# Side-chain replacements in an antibody against a cyclophilin-like domain

The target was a cyclophilin TM1367-like domain-containing protein from Nitrososphaerota, possibly a single domain of it: MQQPPAGSVSRFKLTIEIANKGSASAELVRHLAPLTSNAILKALPLQDRIHRYADKFAYIETGLVIGAEKQKTQFRRGDLAYLTTNGSICVFLQDATVQPMNPLGIITGNIEVVESSQPGDVMVVKKA

The starting binder was an antibody Fv: VH: QVQLVQSGAEVKKPGASVKVSCKASGYSITSHFVNWMRQAPGQGLEWMGWIVHYNDIKTYADKFQGRVTFTLDTSISTAYMELSRLRSDDTAVYYCAREVYYEEKHVRLLDIWGQGTLVTVSS VL: DVVMTQSPLSLPVTLGQPASISCRSSQSLLDVFGSSRLHWYLQKPGQSPQLLIYLASNRASGVPDRFSGSGSGTDFTLKISRVEAEDVGVYYCMQSKPKPWTFGQGTKLEIK

Co-folded model of the target and the binder:
Amino acid sequence: MQQPPAGSVSRFKLTIEIANKGSASAELVRHLAPLTSNAILKALPLQDRIHRYADKFAYIETGLVIGAEKQKTQFRRGDLAYLTTNGSICVFLQDATVQPMNPLGIITGNIEVVESSQPGDVMVVKKA
Amino acid sequence: QVQLVQSGAEVKKPGASVKVSCKASGYSITSHFVNWMRQAPGQGLEWMGWIVHYNDIKTYADKFQGRVTFTLDTSISTAYMELSRLRSDDTAVYYCAREVYYEEKHVRLLDIWGQGTLVTVSS
Amino acid sequence: DVVMTQSPLSLPVTLGQPASISCRSSQSLLDVFGSSRLHWYLQKPGQSPQLLIYLASNRASGVPDRFSGSGSGTDFTLKISRVEAEDVGVYYCMQSKPKPWTFGQGTKLEIK
Repeated sequence: MQQPPAGSVSRFKLTIEIANKGSASAELVRHLAPLTSNAILKALPLQDRIHRYADKFAYIETGLVIGAEKQKTQFRRGDLAYLTTNGSICVFLQDATVQPMNPLGIITGNIEVVESSQPGDVMVVKKA
Repeated sequence: QVQLVQSGAEVKKPGASVKVSCKASGYSITSHFVNWMRQAPGQGLEWMGWIVHYNDIKTYADKFQGRVTFTLDTSISTAYMELSRLRSDDTAVYYCAREVYYEEKHVRLLDIWGQGTLVTVSS
Repeated sequence: DVVMTQSPLSLPVTLGQPASISCRSSQSLLDVFGSSRLHWYLQKPGQSPQLLIYLASNRASGVPDRFSGSGSGTDFTLKISRVEAEDVGVYYCMQSKPKPWTFGQGTKLEIK
């Protein structure tokens, strides 16, 4: 029987800024993929050129090398995930079935700013 | 015509700083990332990082973190790379390059390079 | 960091003959779209590098069709079907997938 960790923080507030366009609020939900979440938190802020995978998700390549962790293939609009193939933080723009990704968390407000972004815009992921 | 023109060669002593300029013409410097590379004598190319004009957003390769600063002056269409606490192994030709995003192929390319700036660090 | 290894490092070639340059990466360069983030540059004597091939096999604008690239994942090849005098220089492969972006050591092509 496993005891809950004392003093652990399971949710971290993030800001997802689209340069010159605005910001979305998000939460990193640590228990979904603890090793992935810890690596991302240590690396913040993360910023790069936005890529699109059709209308399914927007992503930035992080430069991190993180393995598979608690992967799932079905995500909903507003979900955050880590795509191991491209080392990327993904923001889902619609419900989608995709290749396996590590779940990370959820957009909590203003997803419209990510939806309106163009490929080549800059996304900044940072602590709130 | 699209081009990047860099400042002239410099000779520096160890411990000094150097600031290389890279002036864009034929396009808006605000429309593209600018990347910096260097090439030590007889050696290959090394990527140093990039800058874009959005709120002075930039990335440095870890090797240069803490010693390099990228800046932009959009009023004169010029990017700058400043490297501090110079060592003899910083002797290299420094290049700026325009990064284009080829959307149809989902790829970032370095399509136009400056002519290079030789920085020599010697006592 | 991804290590890019080229071979050979020196390539003397008779004018009009084919040339082949190998590039190997220490990890896969394949992206989510099925493309490999591998590019080839030529640095002619006294010049800055110029893009030849992008995403392993696509010729950049103005590059003659005697240049071709192939490979996927970790192993890549640049071929010149008939070497001309203007092809002299140092050829670099470059990966643009994980940061830092890294280059091969270079292959110096010379006419013998």

Residues are numbered sequentially along each chain. The site lay mostly on the target's strands, where charged Asp48 and Arg49 sat near His51, Pro119 and Val122. The heavy chain covered this region, while the light chain reached target Tyr53, Tyr59, Glu61 and the loop carrying Thr85 and Asn86. All structures and binding effects here were computed, and only experiments could confirm them.

## Round 1

Heavy-chain Val52, which only grazed target Val122, was changed to Ser. This replacement was expected to reduce affinity greatly relative to the parent sequence, meaning the best design so far. No reliable binding pose emerged, and so small a contact did not explain so large a loss.

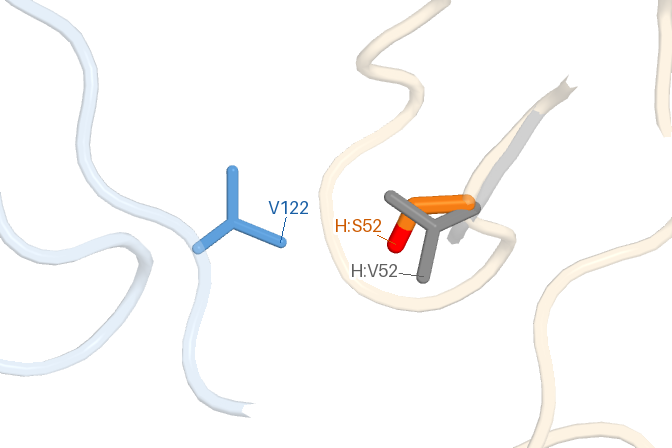
Heavy-chain Val52 to Ser is shown beside target Val122, with the old side chain gray, the new one orange and the target blue. Only one of the repeated predictions is pictured each time, with dashes for its possible hydrogen bonds; some don't hold up in repeat predictions, and the text doesn't count them.

## Round 2

The next replacement was heavy-chain His106 to Asp, at a CDR-H3 position that brushed target His51 and Arg52. Predicted affinity hardly moved, and the parent sequence was kept. The aspartate packed against target His51 and hydrogen-bonded to it and Tyr59, but light-chain Val32 lost its contacts with target Asn86. Gain and loss may have cancelled.

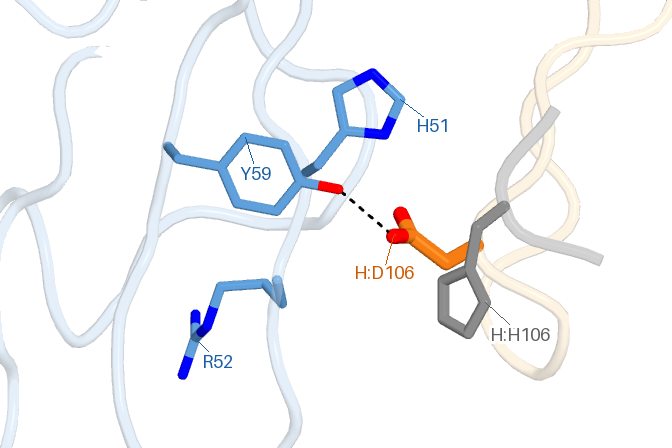
Heavy-chain His106 to Asp is shown with target His51, Arg52 and Tyr59.

## Round 3

Heavy-chain Ile57, resting against target Gln47 and Val122, became Gly. A large reduction in affinity was expected, so isoleucine stayed. The complex could not be modelled with confidence. Glycine probably both removed hydrophobic packing and loosened the CDR-H2 backbone.

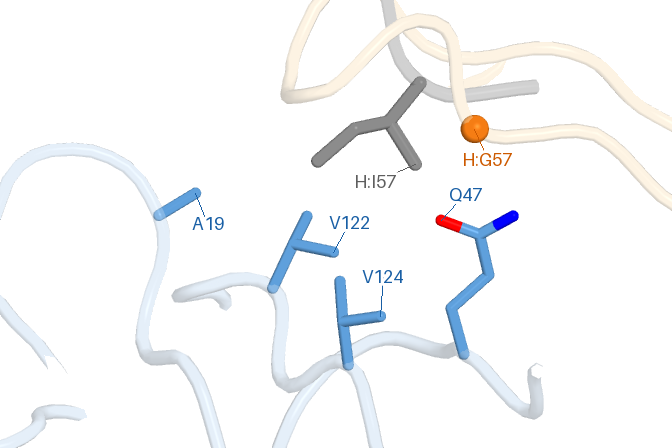
Heavy-chain Ile57 to Gly is shown with target Ala19, Gln47, Val122 and Val124.

## Round 4

Heavy-chain Tyr101 to Phe removed the hydroxyl from a ring touching target Arg49, His51 and Pro119. Affinity was expected to stay about level, and the replacement was set aside. Phenylalanine kept those contacts and added target Gly120, suggesting that the hydroxyl contributed little.

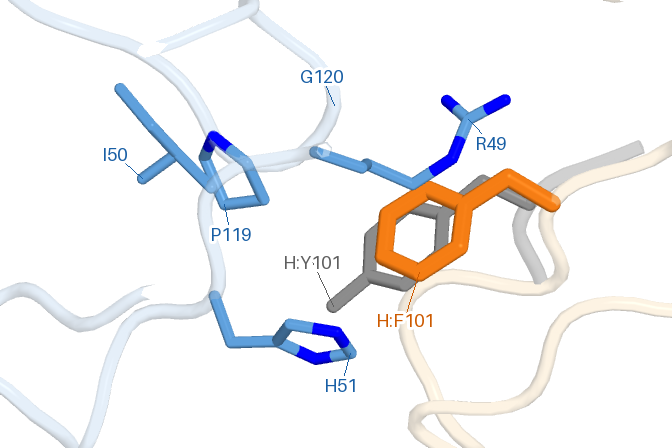
Heavy-chain Tyr101 to Phe is shown with target Arg49, His51, Pro119 and Gly120.

## Round 5

This round combined heavy-chain Glu99 to Arg with light-chain Val32 to Ile. The glutamate had formed a salt bridge with target Arg49. The valine had nestled among target Tyr53, Tyr59, Leu83 and Asn86, with a backbone hydrogen bond to the last.

Together they were expected to reduce affinity sharply, and neither was kept. No dependable pose was found. Placing a positive charge opposite target Arg49 was a plausible cause, though crowding by the larger isoleucine could not be excluded.

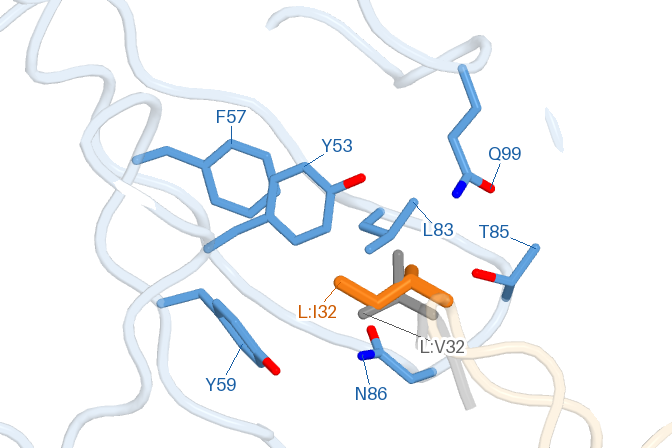
Light-chain Val32 to Ile is shown with target Tyr53, Phe57, Tyr59, Leu83 and Asn86.

## Round 6

Heavy-chain Val52 to Ser was paired with heavy-chain Arg108 to Phe. The valine had skimmed target Val122, while the arginine had formed a salt bridge with target Asp48 and lain against the similarly charged target Arg49.

The pair was expected to enhance affinity, and both replacements entered the parent sequence. The serine still made only glancing contact, whereas the phenylalanine packed against target Arg49, His51, Pro119 and Gly120. Heavy-chain Glu99 and light-chain Trp101 gained packing on target Arg49 as heavy-chain Tyr101 lost it.

Because the serine alone had fared badly in round 1, the benefit pointed to the phenylalanine. A neutral ring probably relieved charge repulsion and offered a flat face to target Arg49, outweighing the lost salt bridge.

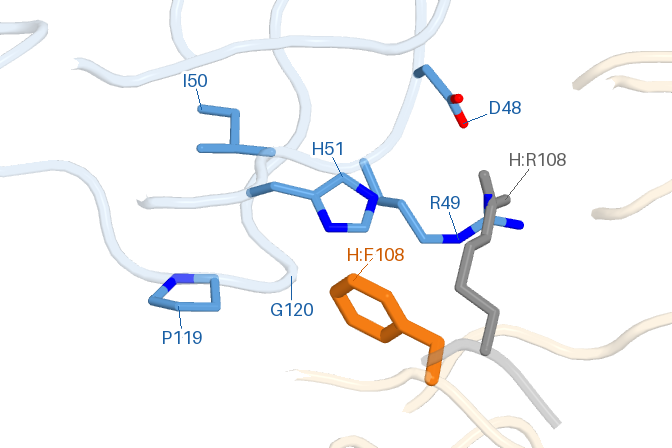
Heavy-chain Arg108 to Phe is shown with target Asp48, Arg49, His51, Pro119 and Gly120.

## Round 7

Light-chain Arg37 to Tyr and light-chain Trp101 to Glu were made together. The arginine had formed a salt bridge with target Glu61, and the tryptophan had leaned on target Arg49. Reduced affinity was expected, so the parent sequence stood.

The tyrosine found no lasting partner, the glutamate formed a salt bridge with target Arg49, and light-chain Val32 lost its packing on target Tyr53 and Tyr59. The new charge pair apparently could not repay these losses, although the effects of the two replacements were not separated here.

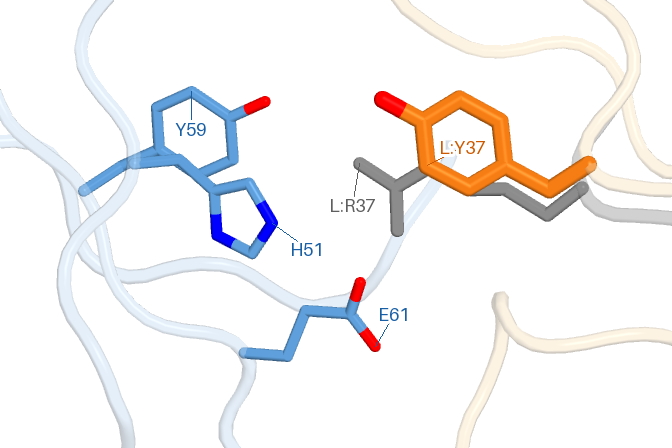
Light-chain Arg37 to Tyr is shown with target His51, Tyr59 and Glu61.

## Round 8

Light-chain Lys97, which hydrogen-bonded to the backbone of target Thr85 and touched Asn86, was changed to Phe. This was expected to enhance affinity and was carried forward. The ring lay against both target residues, and light-chain Arg37 gained a hydrogen bond to target His51. A rigid ring may have covered this loop at less cost than a flexible, strongly hydrated lysine.

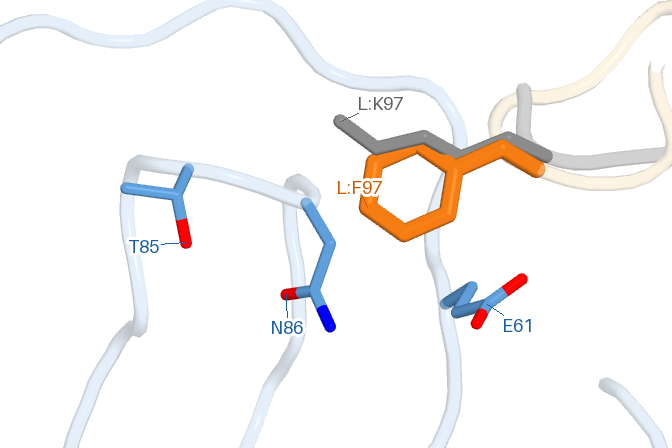
Light-chain Lys97 to Phe is shown with target Glu61, Thr85 and Asn86.

## Round 9

Heavy-chain Tyr101, by now packing only on target Pro119, became Leu. Little change in affinity was expected, and tyrosine remained. Leucine preserved the contact, so nonpolar bulk seemed sufficient beside the proline, with or without a ring.

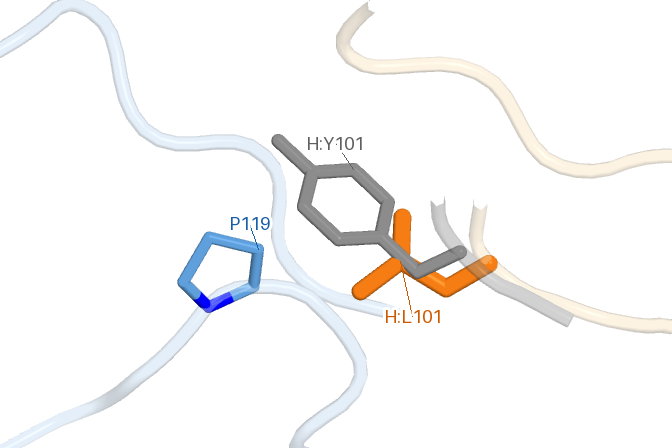
Heavy-chain Tyr101 to Leu is shown with target Pro119.

## Round 10

Light-chain Arg37 to Gln altered a residue that hydrogen-bonded to target His51 and formed a salt bridge with Glu61. The prediction was for similar affinity, leaving the parent sequence unchanged. Glutamine made no persistent contact, but light-chain Lys99 gained contacts with target Glu61, and heavy-chain Trp50 hydrogen-bonded to target Asp48. The salt bridge thus appeared dispensable, and its loss alone was unlikely to explain round 7.

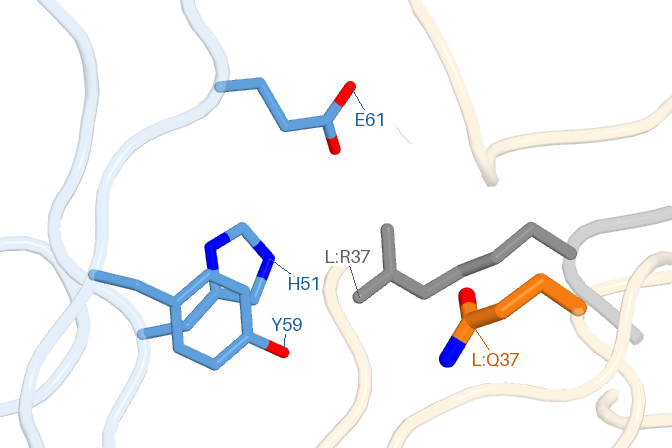
Light-chain Arg37 to Gln is shown with target His51, Tyr59 and Glu61.

## Round 11

Heavy-chain Tyr54, lying against target Ala19, was changed to Gln. Expected affinity was about the same, and the replacement was not adopted. Glutamine kept that contact and hydrogen-bonded to the backbone of target Val122, while heavy-chain Ile57 slipped off target Gln47, perhaps offsetting the gain.

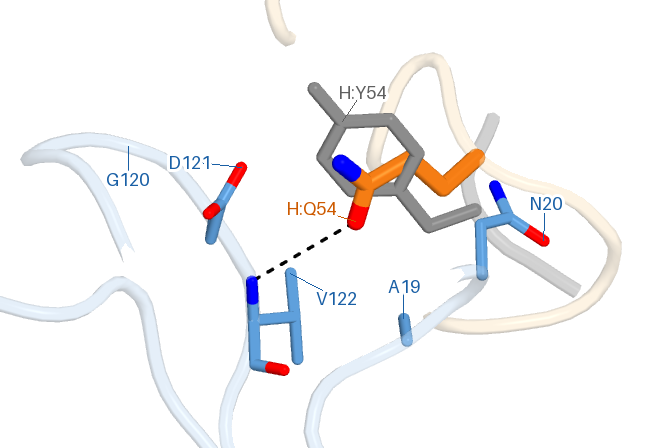
Heavy-chain Tyr54 to Gln is shown with target Ala19, Asn20 and Val122.

## Round 12

Light-chain Phe33 to Tyr added a hydroxyl to a ring resting on target Tyr53. With enhanced affinity expected, this variant became the parent sequence. Tyrosine retained the packing and hydrogen-bonded to the backbone of target Arg52 and Ala54. Elsewhere, heavy-chain Trp50 gained a hydrogen bond to target Asp48, and light-chain Arg37 gained one to target Tyr59. The already seated ring probably positioned its hydroxyl at little cost.

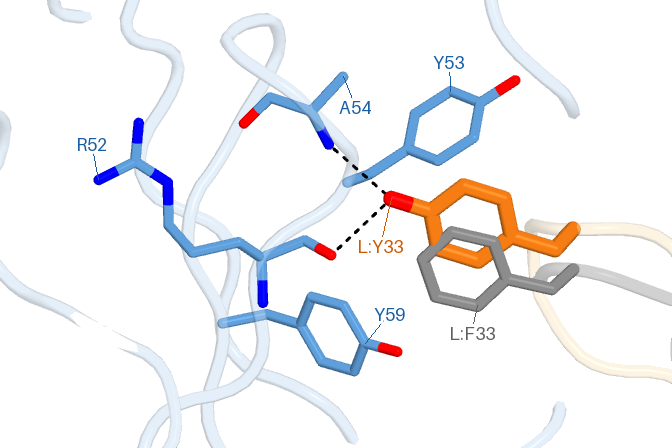
Light-chain Phe33 to Tyr is shown with target Arg52, Tyr53, Ala54 and Tyr59.

## Round 13

Light-chain Tyr33, with its packing and backbone hydrogen bonds, was then changed to Glu. Affinity was expected to hold roughly steady, and tyrosine was retained. Glutamate still touched target Tyr53 but lost the bonds to target Arg52 and Ala54. The contacts did not explain this tolerance, which cautioned against crediting round 12 to those bonds alone.

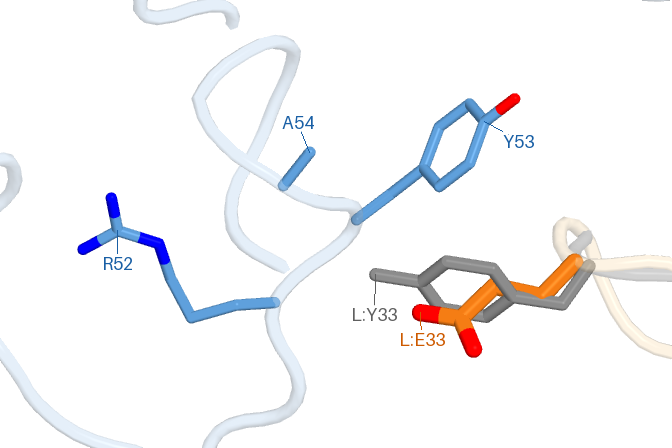
Light-chain Tyr33 to Glu is shown with target Arg52, Tyr53 and Ala54.

## Round 14

Light-chain Phe97, covering target Thr85 and Asn86, became Ile. No clear shift in affinity was predicted, so phenylalanine stayed. Isoleucine reached only target Asn86, suggesting that nonpolar character mattered more here than aromaticity.

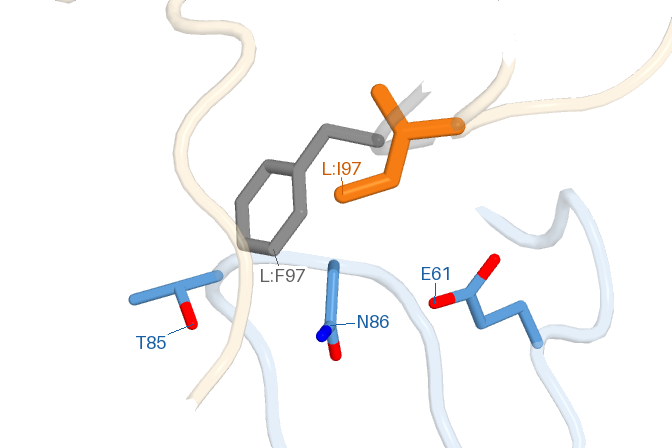
Light-chain Phe97 to Ile is shown with target Glu61, Thr85 and Asn86.

## The resulting design and the target's preferences

The best design was the parent sequence from round 12: VH: QVQLVQSGAEVKKPGASVKVSCKASGYSITSHFVNWMRQAPGQGLEWMGWISHYNDIKTYADKFQGRVTFTLDTSISTAYMELSRLRSDDTAVYYCAREVYYEEKHVFLLDIWGQGTLVTVSS VL: DVVMTQSPLSLPVTLGQPASISCRSSQSLLDVYGSSRLHWYLQKPGQSPQLLIYLASNRASGVPDRFSGSGSGTDFTLKISRVEAEDVGVYYCMQSFPKPWTFGQGTKLEIK

It carried heavy-chain Val52 to Ser and Arg108 to Phe, plus light-chain Phe33 to Tyr and Lys97 to Phe. Together these were expected to enhance affinity greatly over the start, and the interface was modelled with confidence.

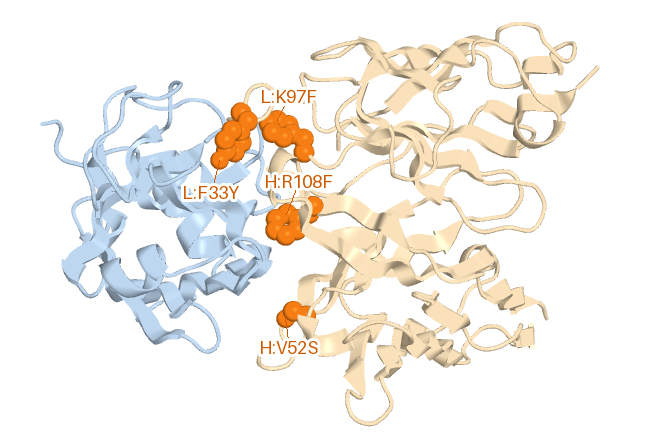
The final complex is shown with the target pale blue, the binder pale orange and the side chains that differ from the start as orange spheres.

The predictions favored surrounding target Arg49 with an acid, heavy-chain Glu99, and with aromatic rings: heavy-chain Phe33, Trp50 and Phe108, and light-chain Trp101. They also favored hydrophobic bulk at heavy-chain position 57, a nonpolar residue at light-chain position 97, and Tyr at light-chain position 33, where Glu did about as well. Light-chain Val32 against target Tyr53 and Tyr59, and light-chain Lys99 paired with target Asp48, supported the interface but were never varied alone. Heavy-chain positions 54, 101 and 106 and light-chain position 37 tolerated the single replacements tried.

The predictions argued against glycine at heavy-chain position 57, heavy-chain Ser52 without Phe108 and, most likely, positive charge facing target Arg49. Extra hydrogen bonds or salt bridges offered no predicted advantage when packing was lost elsewhere.